The target is a mitochondrial import inner membrane translocase subunit from Naegleria, or possibly one domain of it. Its binding site is a largely hydrophobic surface formed by helices and a connecting loop, with charged residues around the rim.

Target sequence: MSQQEQMIQRQKAVEKNLEMTFRFDMIDVCFEKCMKGYFKAVELSGSDKECLLNCAKNYTQSFDIATEILTQRYKKELTGSAAK

The starting design, a 75-residue helical minibinder: MDPELKYIIRLLAKQLKEAEKYFRKAKESKSKKKKKEYYKEAKDAIGVAILLYLAIQRKFPEVSLEEVMEGIKAN

Co-folded model of the target and the binder:
């Protein structure tokens, strides 16, 4: 395996770990936001269900924006700024 | 509706029903240890439902939350 292939595999592993961390964090955040008082809950109301899914939607949008910013910053660092 | 989308929505609705079942079992339980275990099962089922919704967003980006909610109500 070439050094380029090793770098690609390492990058893929980092991205996978970030995705898994994102998913667990999102689930925890949305549960805590939408399921306050679940110790008294008898059922999931329609508003509870909508809150959970809407939270996941908003959380995912924020993560995608942050990921795009970090990806663009990383690409600039890899191409170098030797001309300056 | 795409058959795969319909199937994923059905799985999502099933997980939400599982969460409701576990909330009910937790309320009925007199053991603090069993209550804690049932609340964890309910949270896990909700977590799976959330992940299924994320899959819908990525594979069917044109589908709105309102459409998914209507599909959940139908199941």

All structures and binding outcomes here were computed, and none has experimental backing. Edits always refer to the binder.

The first mutant was p.Phe23Trp + p.Leu65Tyr. Phe23, in helix 1, rested against the target's Met35, Tyr38 and Leu44, and Leu65, in helix 3, against its Leu53 and Asn54. The mutant was predicted to perform far worse than the starting design. No reliable binding arrangement emerged, perhaps because one or both larger rings did not fit.

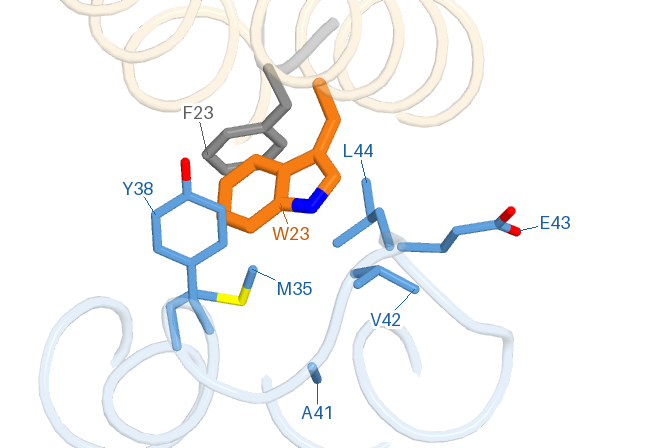
The p.Phe23Trp edit near target Met35, Tyr38 and Leu44, with the old side chain gray, the new one orange and target residues blue. Each close-up shows one of several predicted models, with close polar atoms joined by dashes; the text goes by what most predictions agree on, which may be fewer bonds.

In p.Tyr39Leu + p.Met69Arg, the helix 2 tyrosine had touched target Tyr38 and Phe39, and the helix 3 methionine target Lys49 and Glu50. Predicted binding worsened sharply. Leu39 kept only target Tyr38, while Arg69 formed a salt bridge with target Glu50. The new charge pair apparently could not repay the lost packing, though either edit could have been responsible.

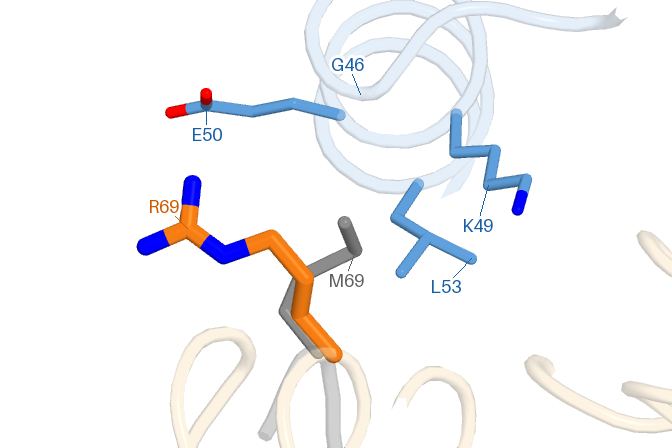
The p.Met69Arg edit near target Lys49, Glu50 and Leu53.

Next came p.Glu20Tyr + p.Lys43Trp. Glu20, in helix 1, hydrogen-bonded to the target's Leu44 backbone and paired with its Lys49. Lys43, in helix 2, paired with target Asp28 and leaned on target Phe31. Interaction was strongly disfavoured in the prediction. No convincing complex formed, plausibly because bulky rings had replaced complementary charges.

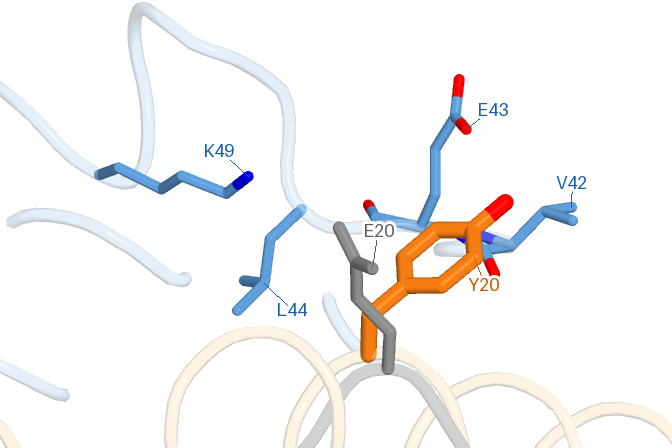
The p.Glu20Tyr edit, overlaid on the earlier pose, near target Glu43, Leu44 and Lys49.

The p.Lys27His + p.Tyr39His mutant altered a helix 1 contact with target Val42 and the ring beside target Tyr38 and Phe39. Modelling suggested enhanced recognition, and both edits were carried forward. The histidines kept those partners, and binder Phe23 gained target Ala41. A closer fit to the loop may have helped, but neither edit could be credited alone.

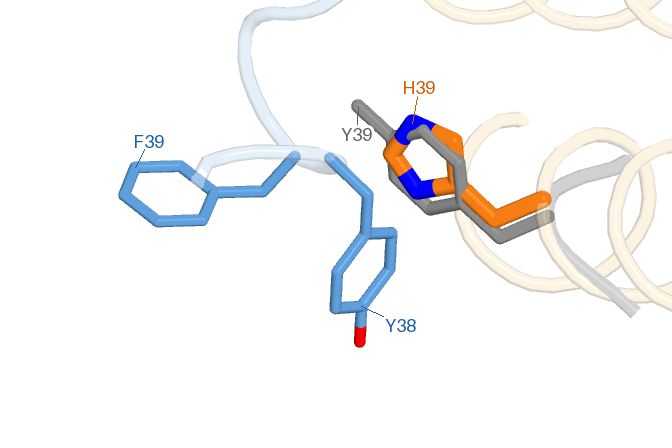
The p.Tyr39His edit beside target Tyr38 and Phe39.

With p.His39Tyr + p.Ile50Leu, the histidine against target Tyr38 and Phe39 reverted, and a helix 2 contact with target Met26 and Ile27 changed shape. Predicted performance was on par with the best design so far, so neither edit was kept. Tyr39 added a hydrogen bond to the target's Phe39 backbone, and Leu50 touched target Ile27 and Leu52. Similar chemistry seemed tolerable at both sites.

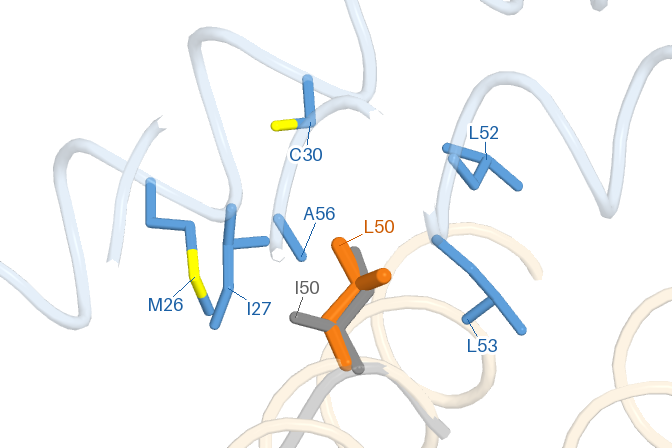
The p.Ile50Leu edit among target Met26, Ile27 and Leu52.

In p.Ala19Gly + p.Ile50Arg, the helix 1 alanine had grazed target Leu44, and the isoleucine had covered target Met26 and Ile27. Computed binding fell steeply. The binder had no dependable placement. Arginine probably put a charge into a greasy patch, and glycine may have loosened the helix.

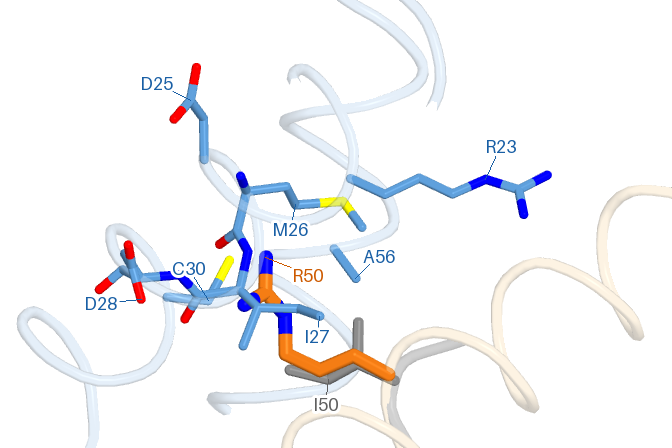
The p.Ile50Arg edit, overlaid on the earlier pose, near target Met26 and Ile27.

The single edit p.Ala19Lys lengthened that same small residue at the edge of target Leu44. Interaction was predicted to be heavily disfavoured. The binder sat differently, and Lys19 found no lasting partner, suggesting that the original arrangement could not house a long, charged side chain there.

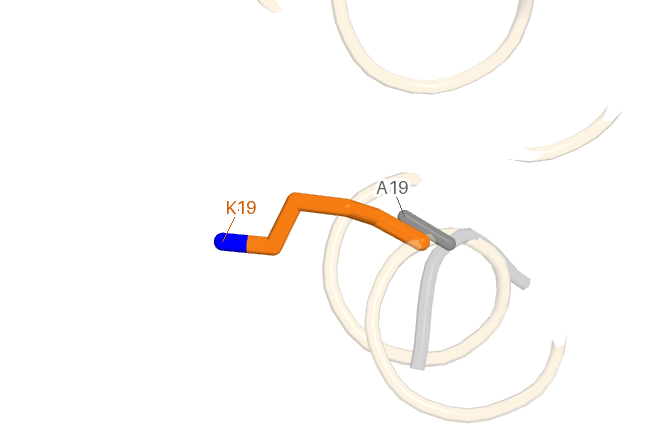
The p.Ala19Lys edit, with the old binder overlaid on the new pose.

Then p.His39Gly removed the ring lying against target Tyr38 and Phe39. The model suggested that this hindered recognition. Gly39 made no stable contact, and binder Phe23 lost target Val42. Ring packing probably mattered here, although glycine's flexibility could also have contributed.

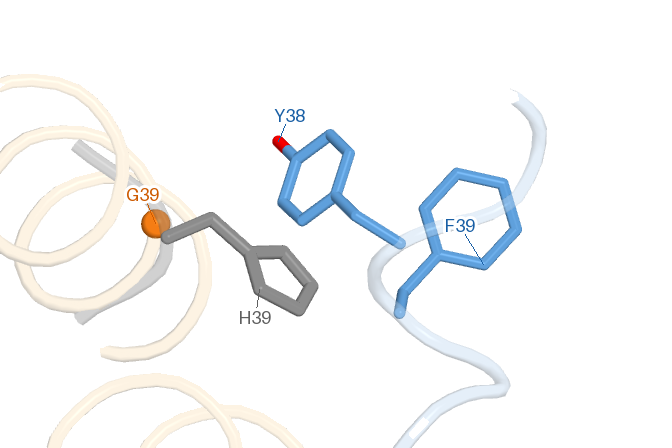
The p.His39Gly edit beside target Tyr38 and Phe39.

The p.Leu12Trp + p.Met69Arg mutant replaced a helix 1 leucine that brushed target Leu53 and the methionine on target Lys49 and Glu50. It was predicted to perform far below the best design so far. No clear binding mode appeared. Arg69 had now featured in two large setbacks, but never alone, and the tryptophan's bulk was another possible cause.

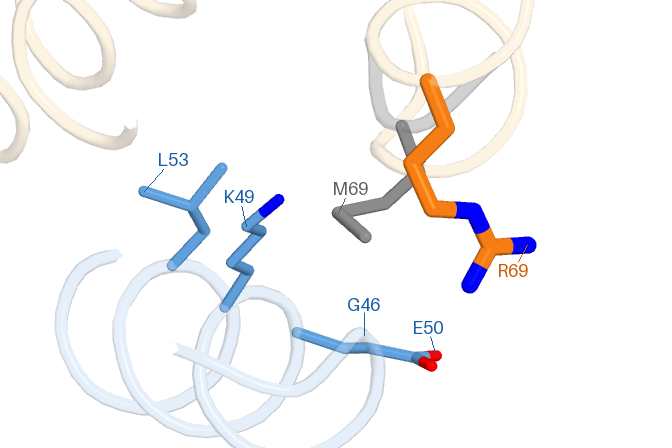
The p.Met69Arg edit, overlaid on the earlier pose, near target Lys49 and Glu50.

In p.Leu51Ala + p.Val68Lys, the helix 2 leucine had lain across target Arg23 and Ile27, while the helix 3 valine just reached target Leu53. Modelled binding worsened greatly. The complex was left uncertain, possibly because alanine withdrew hydrophobic surface while lysine brought charge toward a nonpolar neighbour.

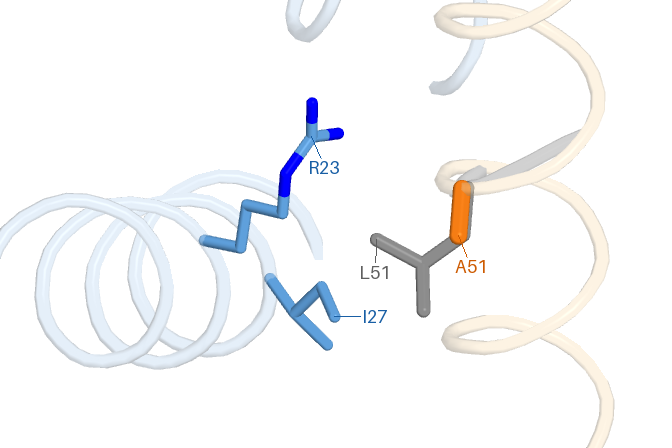
The p.Leu51Ala edit beside target Arg23 and Ile27.

The pair p.Lys43Asp + p.Arg58Ile changed the helix 2 residues that formed salt bridges with target Asp28 and Glu19, respectively. The computed interaction was strongly disfavoured. No trustworthy arrangement was found. Both positive charges were gone, and Asp43 would be expected to repel target Asp28.

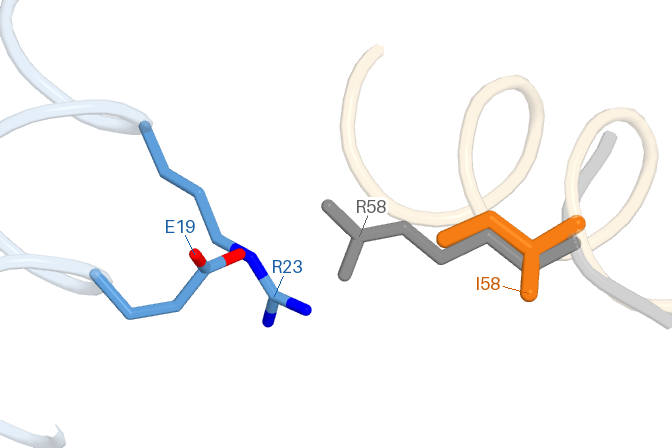
The p.Arg58Ile edit, overlaid on the earlier pose, near target Glu19 and Arg23.

With p.Leu65Ile, the side chain on target Leu53 and Asn54 kept its size but branched closer to the backbone. Modelling indicated better recognition, and the edit was retained. Ile65 also reached target Lys57, while binder Ile46 gained target Met35 and binder Met69 gained target Leu53. The new shape seemingly let the helices settle more snugly.

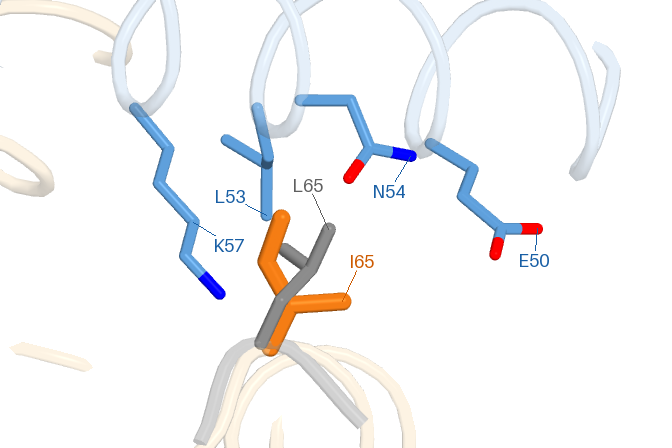
The p.Leu65Ile edit among target Leu53, Asn54 and Lys57.

Next, p.His27Gln replaced the histidine touching target Val42. Its predicted performance matched the best design so far, and histidine stayed. Gln27 touched target Lys40 and Val42 and hydrogen-bonded to the target's Phe39 backbone. That bond may have offered little over bonding to water.

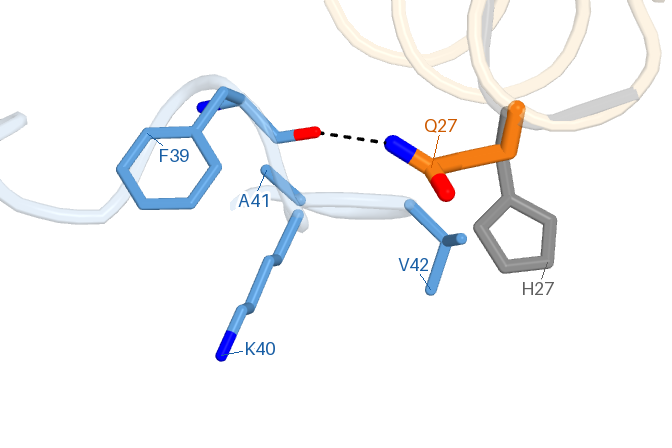
The p.His27Gln edit near target Phe39, Lys40 and Val42.

The p.Phe23Leu edit shrank a residue surrounded by target Met35, Tyr38, Ala41, Val42 and Leu44. Predicted binding held, and the edit was not adopted. Leu23 lost target Met35 and Tyr38 but kept the rest, while binder Leu54 picked up target Met26. An aromatic ring thus seemed dispensable here.

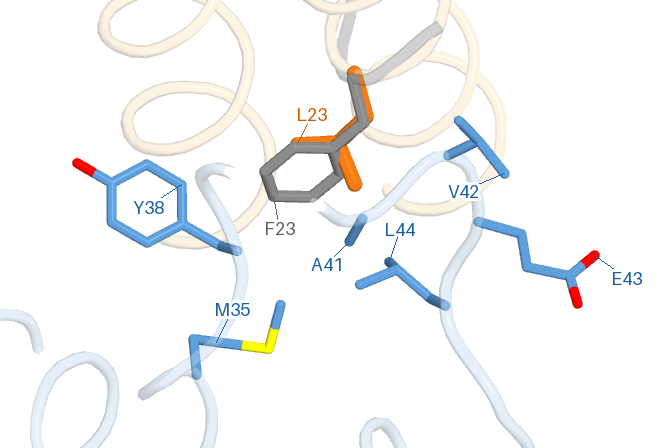
The p.Phe23Leu edit near target Tyr38, Ala41, Val42 and Leu44.

In p.Glu20Tyr + p.Met69Tyr, the glutamate had engaged target Glu43 and Leu44, and the methionine target Lys49, Glu50 and Leu53. Interaction was expected to be much less favourable. The binder could not be placed with confidence. Crowding was plausible, as in the earlier Tyr20 mutant, though neither tyrosine was tested alone.

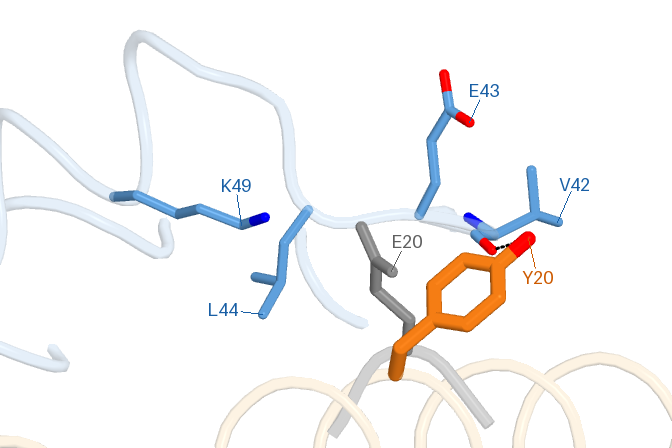
The p.Glu20Tyr edit near target Glu43, Leu44 and Lys49.

On its own, p.Lys43Met took the charge from the residue that paired with target Asp28 and rested on target Phe31. The model suggested severely hindered recognition. No well-defined complex remained. Because methionine roughly preserves lysine's length and nonpolar stem, the lost salt bridge was the likeliest cause.

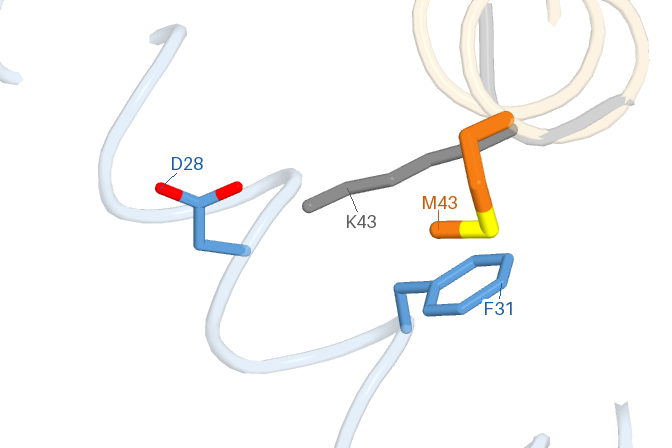
The p.Lys43Met edit, overlaid on the earlier pose, beside target Asp28 and Phe31.

The p.Glu20Val mutant exchanged the glutamate that touched target Glu43 and bonded to the target's Leu44 backbone. It was predicted to do about as well as the best design so far and was set aside. Val20 touched both residues without the hydrogen bond, while binder Arg24 gained one to the target's Val42 backbone, perhaps compensating.

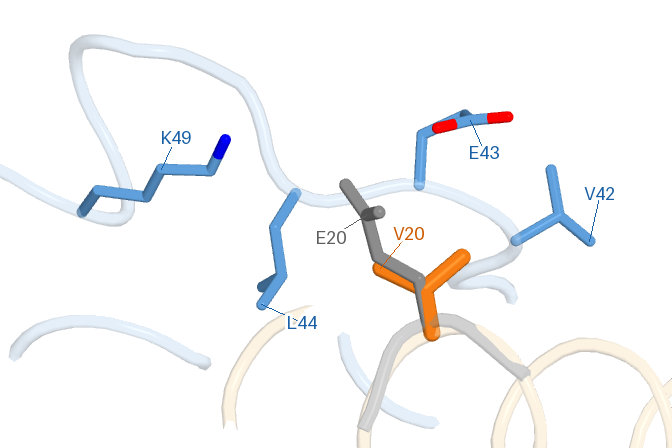
The p.Glu20Val edit near target Val42, Glu43 and Leu44.

In p.Phe23Met + p.Tyr53Gln, the phenylalanine had nestled between the target's Tyr38 and its loop, and the helix 2 tyrosine had covered target Leu53, Ala56 and Lys57. Predicted binding improved, and both edits were kept. Met23 traded target Met35 for Glu43, and Gln53 let go of target Lys57. Binder His39 gained a backbone hydrogen bond to target Tyr38, binder Ala42 met that same residue, and binder Leu12 closed onto target Leu53. Slimmer, flexible side chains may have allowed a closer approach, but their separate effects were unknown.

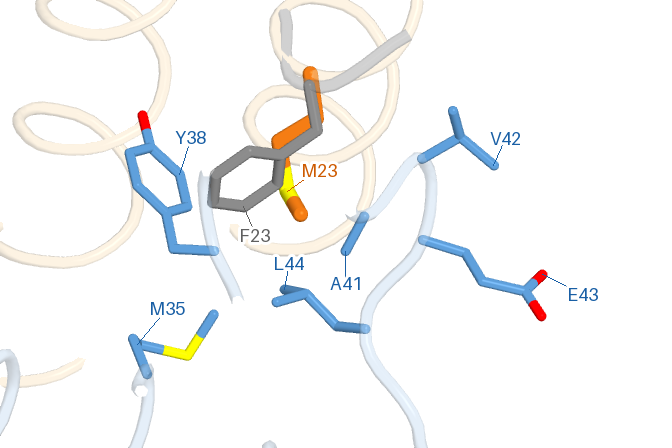
The p.Phe23Met edit among target Tyr38, Val42, Glu43 and Leu44.

The best design overall carried p.Phe23Met + p.Lys27His + p.Tyr39His + p.Tyr53Gln + p.Leu65Ile. Its interface was confidently modelled, and its predicted binding was far better than that of the starting design.

Final sequence: MDPELKYIIRLLAKQLKEAEKYMRKAHESKSKKKKKEYHKEAKDAIGVAILLQLAIQRKFPEVSIEEVMEGIKAN

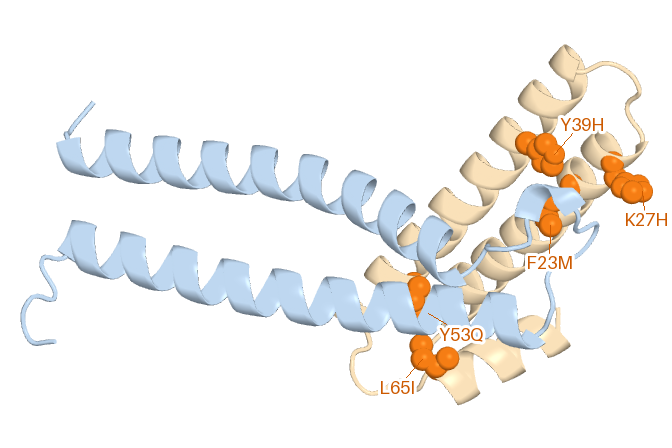
The final complex, with the target pale blue, the binder pale orange and side chains that differ from the start as orange spheres.

For this target, the predictions favour a hydrophobic centre, with binder Ile46, Ile50, Leu51 and Leu54 covering the patch around target Met26, Ile27, Phe31 and Leu52. Beside it they favour positive charge, most clearly Lys43 opposite target Asp28, and less certainly Arg58 near target Glu19 and Asp64. Around the target's loop, the binder did best with a small residue at 19, a moderately sized hydrophobic one at 23 and a ring at 39, while 20 accepted glutamate or valine and 27 histidine or glutamine. Against target Leu53, the predictions prefer isoleucine at binder position 65, with Gln53 supported only alongside Met23.

They argue against removing the binder's positive charge at 43, or placing lysine at 19 or glycine at 39. On the weaker evidence of paired edits, they also discourage new charges at 50, 68 and 69, trimming Leu51, and larger aromatic side chains at 12, 20, 23, 65 and 69.